# Side-chain changes in a minibinder against a bacterial HscB homolog

The target was a bacterial homolog of the co-chaperone HscB, and the binder was a helical minibinder of 64 residues.

Target sequence: MTKFPSSDQDYFSLFKIPNDFEVDLAAVRETYLSFQRAFHPDQFTASSESEQLAALQSSSLLNDAYETISSPIKRAAYLLGLSGVDVEQTSQNDLGMELLVEQMELRELLGALPGGERGLEELEALQVEVEKKVASCQSDFGVAFAKKDLQLSKRLYHKLQFLFKLTAEITEDEERRLGLG

Starting binder: REERREFFKELVEDLEKENPSKDEAKQAVRDFFEEYGELFDDGDGYSKEEFFESLFDLIDFYFQ

Predicted structure:
Amino acid sequence: MTKFPSSDQDYFSLFKIPNDFEVDLAAVRETYLSFQRAFHPDQFTASSESEQLAALQSSSLLNDAYETISSPIKRAAYLLGLSGVDVEQTSQNDLGMELLVEQMELRELLGALPGGERGLEELEALQVEVEKKVASCQSDFGVAFAKKDLQLSKRLYHKLQFLFKLTAEITEDEERRLGLG
Amino acid sequence: REERREFFKELVEDLEKENPSKDEAKQAVRDFFEEYGELFDDGDGYSKEEFFESLFDLIDFYFQ
Repeated sequence: MTKFPSSDQDYFSLFKIPNDFEVDLAAVRETYLSFQRAFHPDQFTASSESEQLAALQSSSLLNDAYETISSPIKRAAYLLGLSGVDVEQTSQNDLGMELLVEQMELRELLGALPGGERGLEELEALQVEVEKKVASCQSDFGVAFAKKDLQLSKRLYHKLQFLFKLTAEITEDEERRLGLG
Repeated sequence: REERREFFKELVEDLEKENPSKDEAKQAVRDFFEEYGELFDDGDGYSKEEFFESLFDLIDFYFQ
């Protein structure tokens, strides 16, 4: 009887890693590729309909798990969810006015950039600054979550969420300025 | 450009000081763009529409 992964396991246990924000993504990727070889639907074409369905469900579960663990923002939300924190239920106190002001100011800076070569230079400088904020926020989340400070972790998750949205906006702006997008 | 930044600072200060409702905050952002949206250069990058949308997204999130 082929053993299929259970949807009752959390994604970290599927990959046999601890429930921490810091993860060894190379090890996760190796495990993922191993699972794909074992449970890919192509391996079950001569199997019963029941086993073909289980293989499809297992492949889907493993893809979802890998996508979640591989993405810092999805990983953070998933970890908070395992600890009983619903990131979709927010209030002003969870976010903080300081975060709102910072995010509005960063977007005004982006919107105020001039055209031409000077604008591209300033955009690249802003990108570096935002990347530093992303790295710092990820580190702070990892520390807060490891200490079980779930309130701070949730606030840092939301900060990270908006910082990643900003990095995407900056990349799109750069592509337009360079004629790539 | 200096006028836009000064008005934007006023928008932010009003949000900080007045603790508005979501509808009041969104209206303040609309008023900002009606008054000062034309100060965005017709340039290569981030459009005023994207800027407006990003601020509305922040307001919608903050005032859930």

The site was mostly helical, with hydrophobic residues such as Leu95, Val101, Met104 and Phe162 beside charged ones such as Arg107, Glu108 and Glu169. The binder met it with helices 1 and 3 and the loop preceding helix 3. All structures and all effects on binding were computed, not measured. Each design was built from, and compared with, the best so far, called the incumbent.

## 1. Tyr46 to Asn and Leu58 to Asn

Following these changes, predicted binding was sharply reduced. In the starting binder, loop residue Tyr46 lay against target Leu110 and Gly111 and hydrogen-bonded to Glu169, while Leu58 in helix 3 met target Gln103, Met104 and Phe162. Small, polar asparagine probably replaced neither side chain well, but the variant could not be placed reliably and the two effects were not separable.

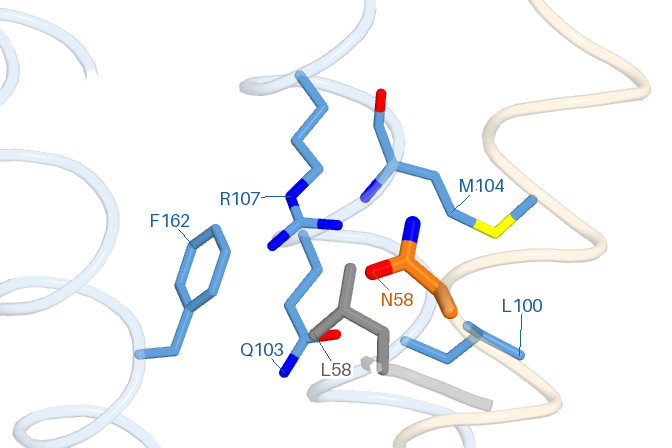
Leu58 to Asn near target Met104 and Phe162, with the old side chain gray, the new one orange and target residues blue. These views use one predicted model apiece and draw its polar contacts as dashes; some don't hold up in repeat predictions, and the text doesn't count them.

## 2. Asn19 to Ala and Asp41 to Gly

In the models, this double mutant looked about even with the incumbent. Loop residue Asn19 had only grazed target Gln92, and Asp41 had no stable contact. Neither replacement made one, so these side chains appeared dispensable.

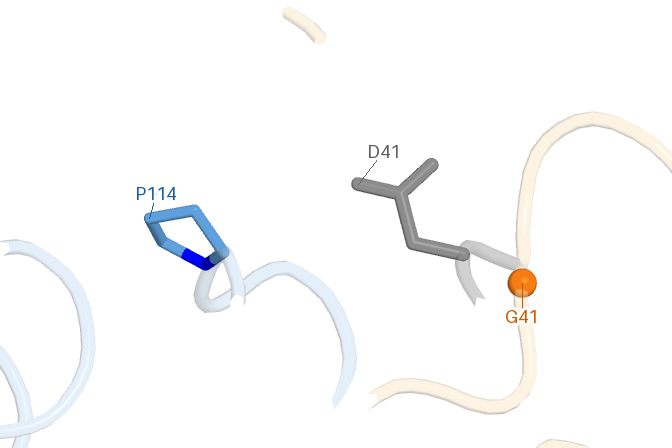
Asp41 to Gly beside target Pro114.

## 3. Tyr62 to Phe

Applied to the incumbent, Tyr62 to Phe was predicted to favor binding. Near the end of helix 3, phenylalanine kept the tyrosine's contacts with target Leu95, Gly96, Met97 and Leu100, added Leu99, and hydrogen-bonded to Gln92 through its backbone. This largely nonpolar patch probably suited a ring without a hydroxyl. Binder Arg1 also gained a salt bridge to target Glu105. This design became the incumbent.

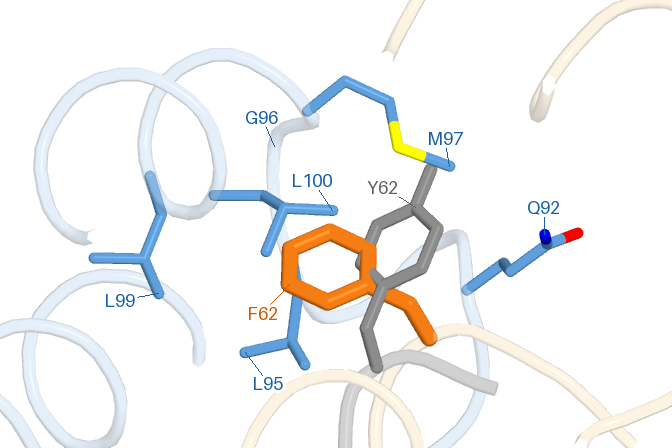
Tyr62 to Phe among target Leu95, Met97, Leu99 and Leu100.

## 4. Arg4 to Asn and Glu16 to Pro

These helix 1 changes greatly weakened predicted affinity. Arg4 had formed a salt bridge with target Glu108, and Glu16 had rested against target Met97. Asparagine lacks the charge and proline tends to disrupt helices, so either could have contributed. No dependable placement of the variant emerged.

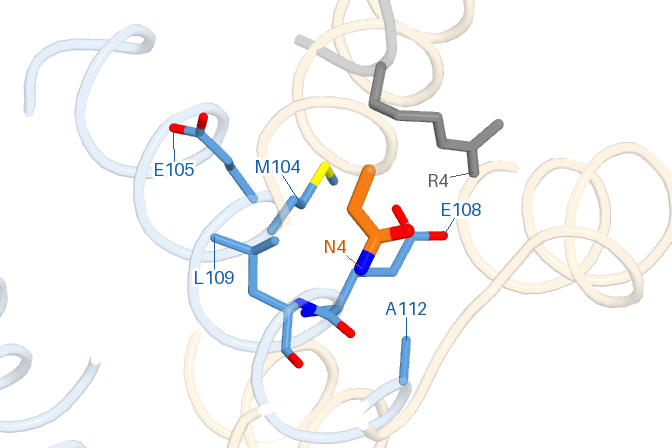
Arg4 to Asn near target Glu108, with the variant superimposed on the earlier pose.

## 5. Asn19 to Leu

The Asn19 to Leu variant was predicted to engage the target far less strongly than the incumbent did. Leucine made no lasting contact, and binder Phe62 lost touch with target Met97. Since alanine had been tolerated here in design 2, losing the asparagine was an unlikely cause. The contacts did not explain so large a drop.

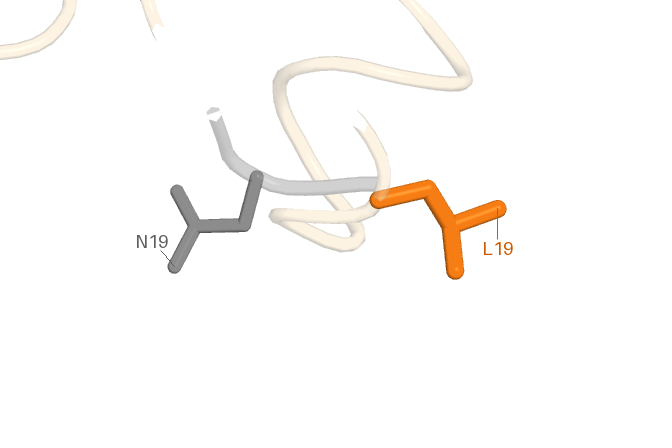
Asn19 to Leu, with the old binder superimposed on the new pose and no target residue near enough to show.

## 6. Phe33 to Ile

Following Phe33 to Ile, computed binding was reduced. The phenylalanine reached from helix 2 to target Met104, whereas isoleucine made no persistent contact. The shorter side chain presumably could not span the gap.

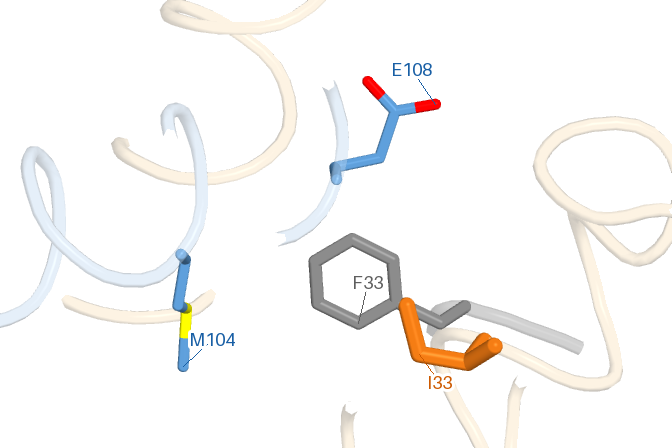
Phe33 to Ile near target Met104 and Glu108.

## 7. Val12 to Leu and Phe61 to Glu

Together, these changes looked neutral for predicted binding, although the pose moved. In helix 1, Leu12 kept target Val101 and Met104 but exchanged Met97 and Leu100 for Glu105. In helix 3, Glu61 gave up Thr90 and Leu95, kept Phe162 and formed a salt bridge with target Lys165. Gains and losses may have cancelled.

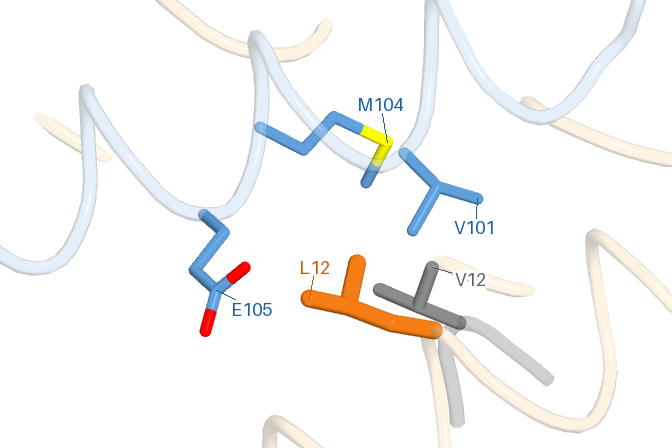
Val12 to Leu near target Val101, Met104 and Glu105, with the old binder superimposed on the new pose.

## 8. Lys9 to Leu and Glu38 to Tyr

Applied to the incumbent, this pair strongly disfavored modelled binding. Lys9 in helix 1 had touched target Val101, and loop residue Glu38 had made a backbone hydrogen bond to target Glu108. Neither replacement held a contact, and binder Arg1 lost its salt bridge to Glu105. Removing the like-charge pairing at Glu108 evidently did not make up for the losses.

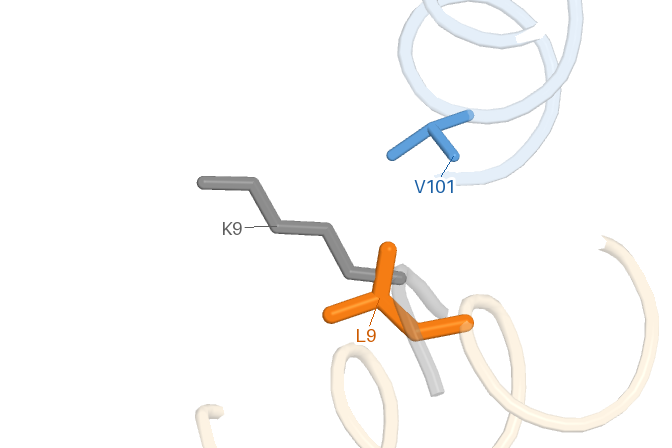
Lys9 to Leu beside target Val101.

## 9. Phe51 to Met and Leu55 to Ile

These helix 3 changes improved predicted affinity. Met51 kept the contact with target Arg107 but released Glu108, while Ile55 kept Met104 and added Arg107. In the preceding loop, binder Asp41 gained a backbone hydrogen bond with target Gly111, and Tyr46 one with Asp173. Replacing the bulky ring may have let the loop settle closer, but neither change was tested alone. Both were carried forward with Phe62 in the new incumbent.

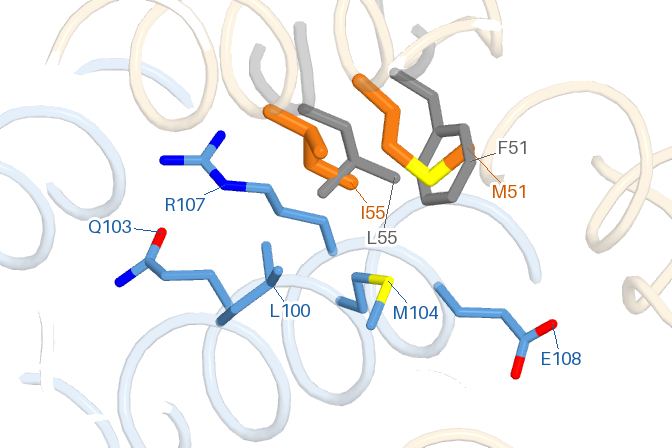
Phe51 to Met and Leu55 to Ile near target Met104, Arg107 and Glu108.

## 10. Lys9 to Arg

The Lys9 to Arg variant was expected to bind about as strongly as the incumbent. It traded the contact with target Val101 for a salt bridge to Glu98. That bridge brought no net gain, perhaps because water competes for exposed charges.

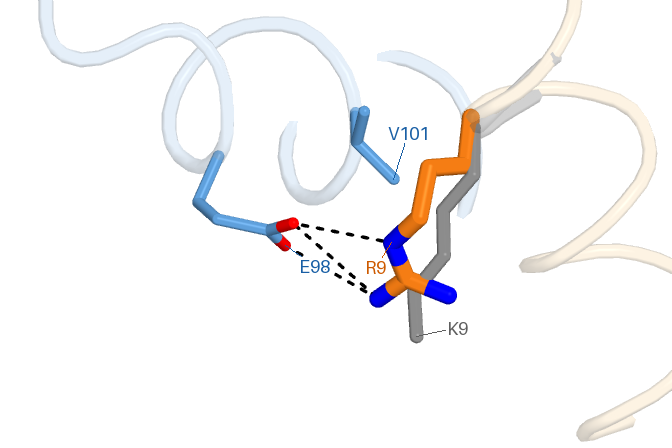
Lys9 to Arg near target Glu98 and Val101.

## 11. Asp44 to Glu

Following Asp44 to Glu, predicted binding was essentially unaltered. Both residues hydrogen-bonded to target Arg176 through the loop backbone, which probably made side-chain length unimportant.

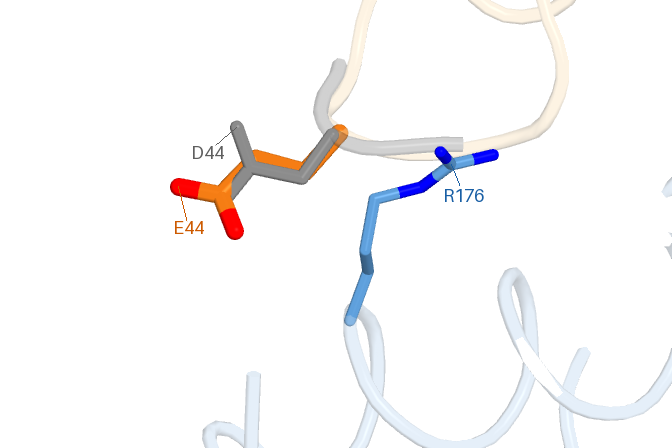
Asp44 to Glu beside target Arg176.

## 12. Tyr46 to Gln

In the models, the Tyr46 to Gln mutant looked like a step backward. Tyrosine had hydrogen-bonded to target Arg107 and Glu169 while lying against Leu110 and Gly111. Glutamine held none of these contacts, and the pose shifted. Consistent with design 1, an amide seemed a poor substitute for a ring with a polar tip.

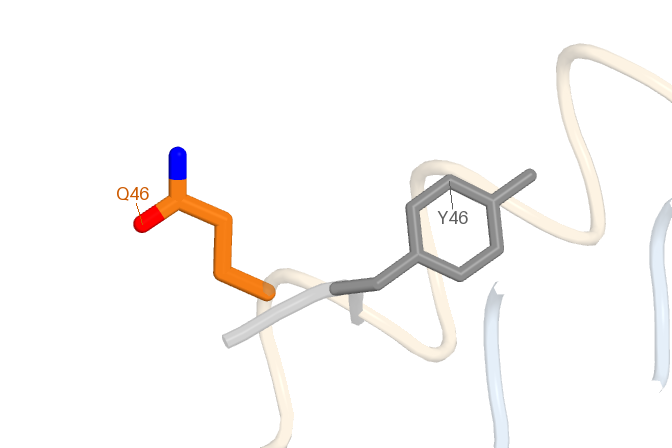
Tyr46 to Gln, with the old binder superimposed on the new pose and no target residue within drawing range.

## 13. Leu39 to Lys and Ser54 to Met

Applied together, these changes were predicted to disfavor binding heavily. Loop residue Leu39 had only brushed target Gly111 and Ala112, but Ser54 in helix 3 had hydrogen-bonded to target Arg107 and Glu169. Methionine lacks the hydroxyl and may have crowded that polar cluster. The variant's placement was uncertain, and a role for Lys39 could not be excluded.

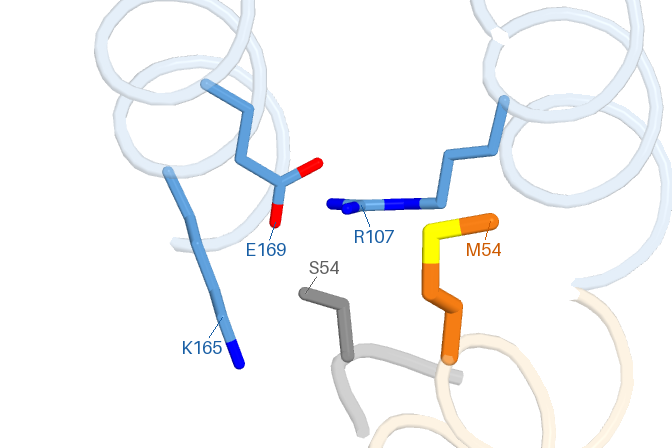
Ser54 to Met near target Arg107, Lys165 and Glu169.

## 14. Phe8 to Met

Phe8 to Met markedly weakened predicted affinity. From helix 1, the ring had covered target Val101, Met104, Glu105 and Glu108, of which methionine retained only Met104 and Glu108. The pose shifted, and binder Arg1 lost its salt bridges to Glu105 and Glu129. The broad, rigid ring probably held this helix in position.

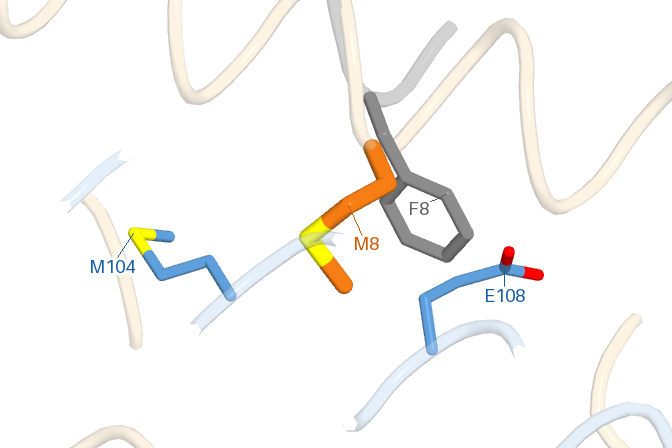
Phe8 to Met near target Met104 and Glu108, with the old binder superimposed on the new pose.

## 15. Glu13 to Asp

The Glu13 to Asp variant matched the incumbent in computed binding. Neither residue at this helix 1 position held a target contact, and the charge was conserved.

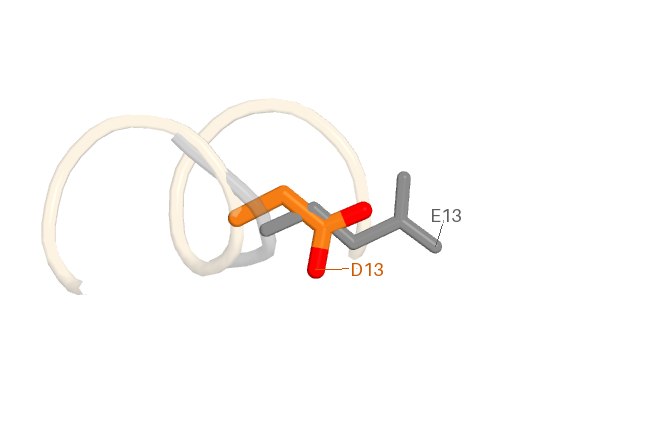
Glu13 to Asp, with no target residue close enough to appear.

## 16. Ile55 to Tyr

Following Ile55 to Tyr, predicted binding was reduced. Tyrosine added a hydrogen bond to the backbone of target Met104 but lost Arg107. The pose moved, and binder Arg1 lost both salt bridges. The ring was probably too large for a position that had accommodated leucine and isoleucine.

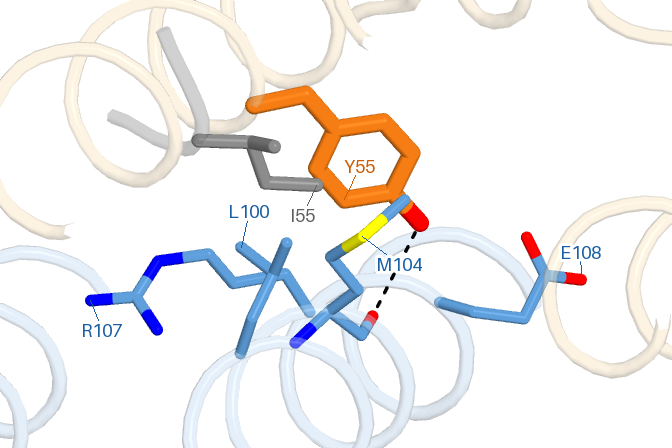
Ile55 to Tyr among target Leu100, Met104, Arg107 and Glu108.

## 17. Arg4 to Gln and Glu16 to Trp

This double mutant looked like a setback for predicted binding. Trp16 extended the contact with target Met97 to Leu95 and Leu100, but Gln4 only skimmed Glu108, where arginine had formed a salt bridge. The lost charge could account for both this result and design 4, although Arg4 was never changed alone.

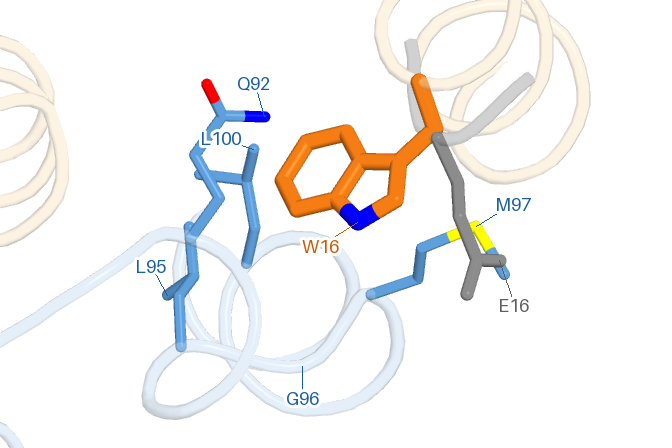
Glu16 to Trp near target Leu95, Met97 and Leu100.

## Final design and target preferences

The best binder was design 9, carrying Phe51 to Met, Leu55 to Ile and Tyr62 to Phe. It was predicted to bind far better than the starting binder, with a confidently modelled interface.

Final binder: REERREFFKELVEDLEKENPSKDEAKQAVRDFFEEYGELFDDGDGYSKEEMFESIFDLIDFFFQ

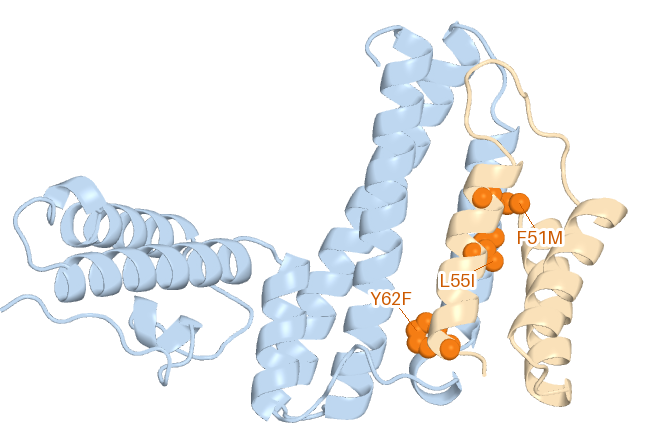
The final complex, with the target pale blue, the binder pale orange and the changed side chains as orange spheres.

The predictions favored hydrophobic cover around target Met104, supplied by binder Phe8, Phe33 and a medium-sized aliphatic residue at 55, best paired with Met51. Toward the end of helix 3, they favored phenylalanine over tyrosine at 62, which joined Leu58 against target Leu95 in the final model.

At target Arg107 and Glu169, they favored the ring and hydroxyl of binder Tyr46 and, less certainly, the small polar Ser54. Positive residues at binder positions 1 and 4 appeared to suit target Glu105, Glu108 and Glu129, while positions 9, 13 and 44 accepted conservative changes.

The models argued against replacing the rings at 8, 33 and 46 with smaller side chains, placing a bulky ring at 55 or introducing leucine at 19. Added salt bridges or hydrogen bonds brought no predicted benefit where they came at the expense of existing packing.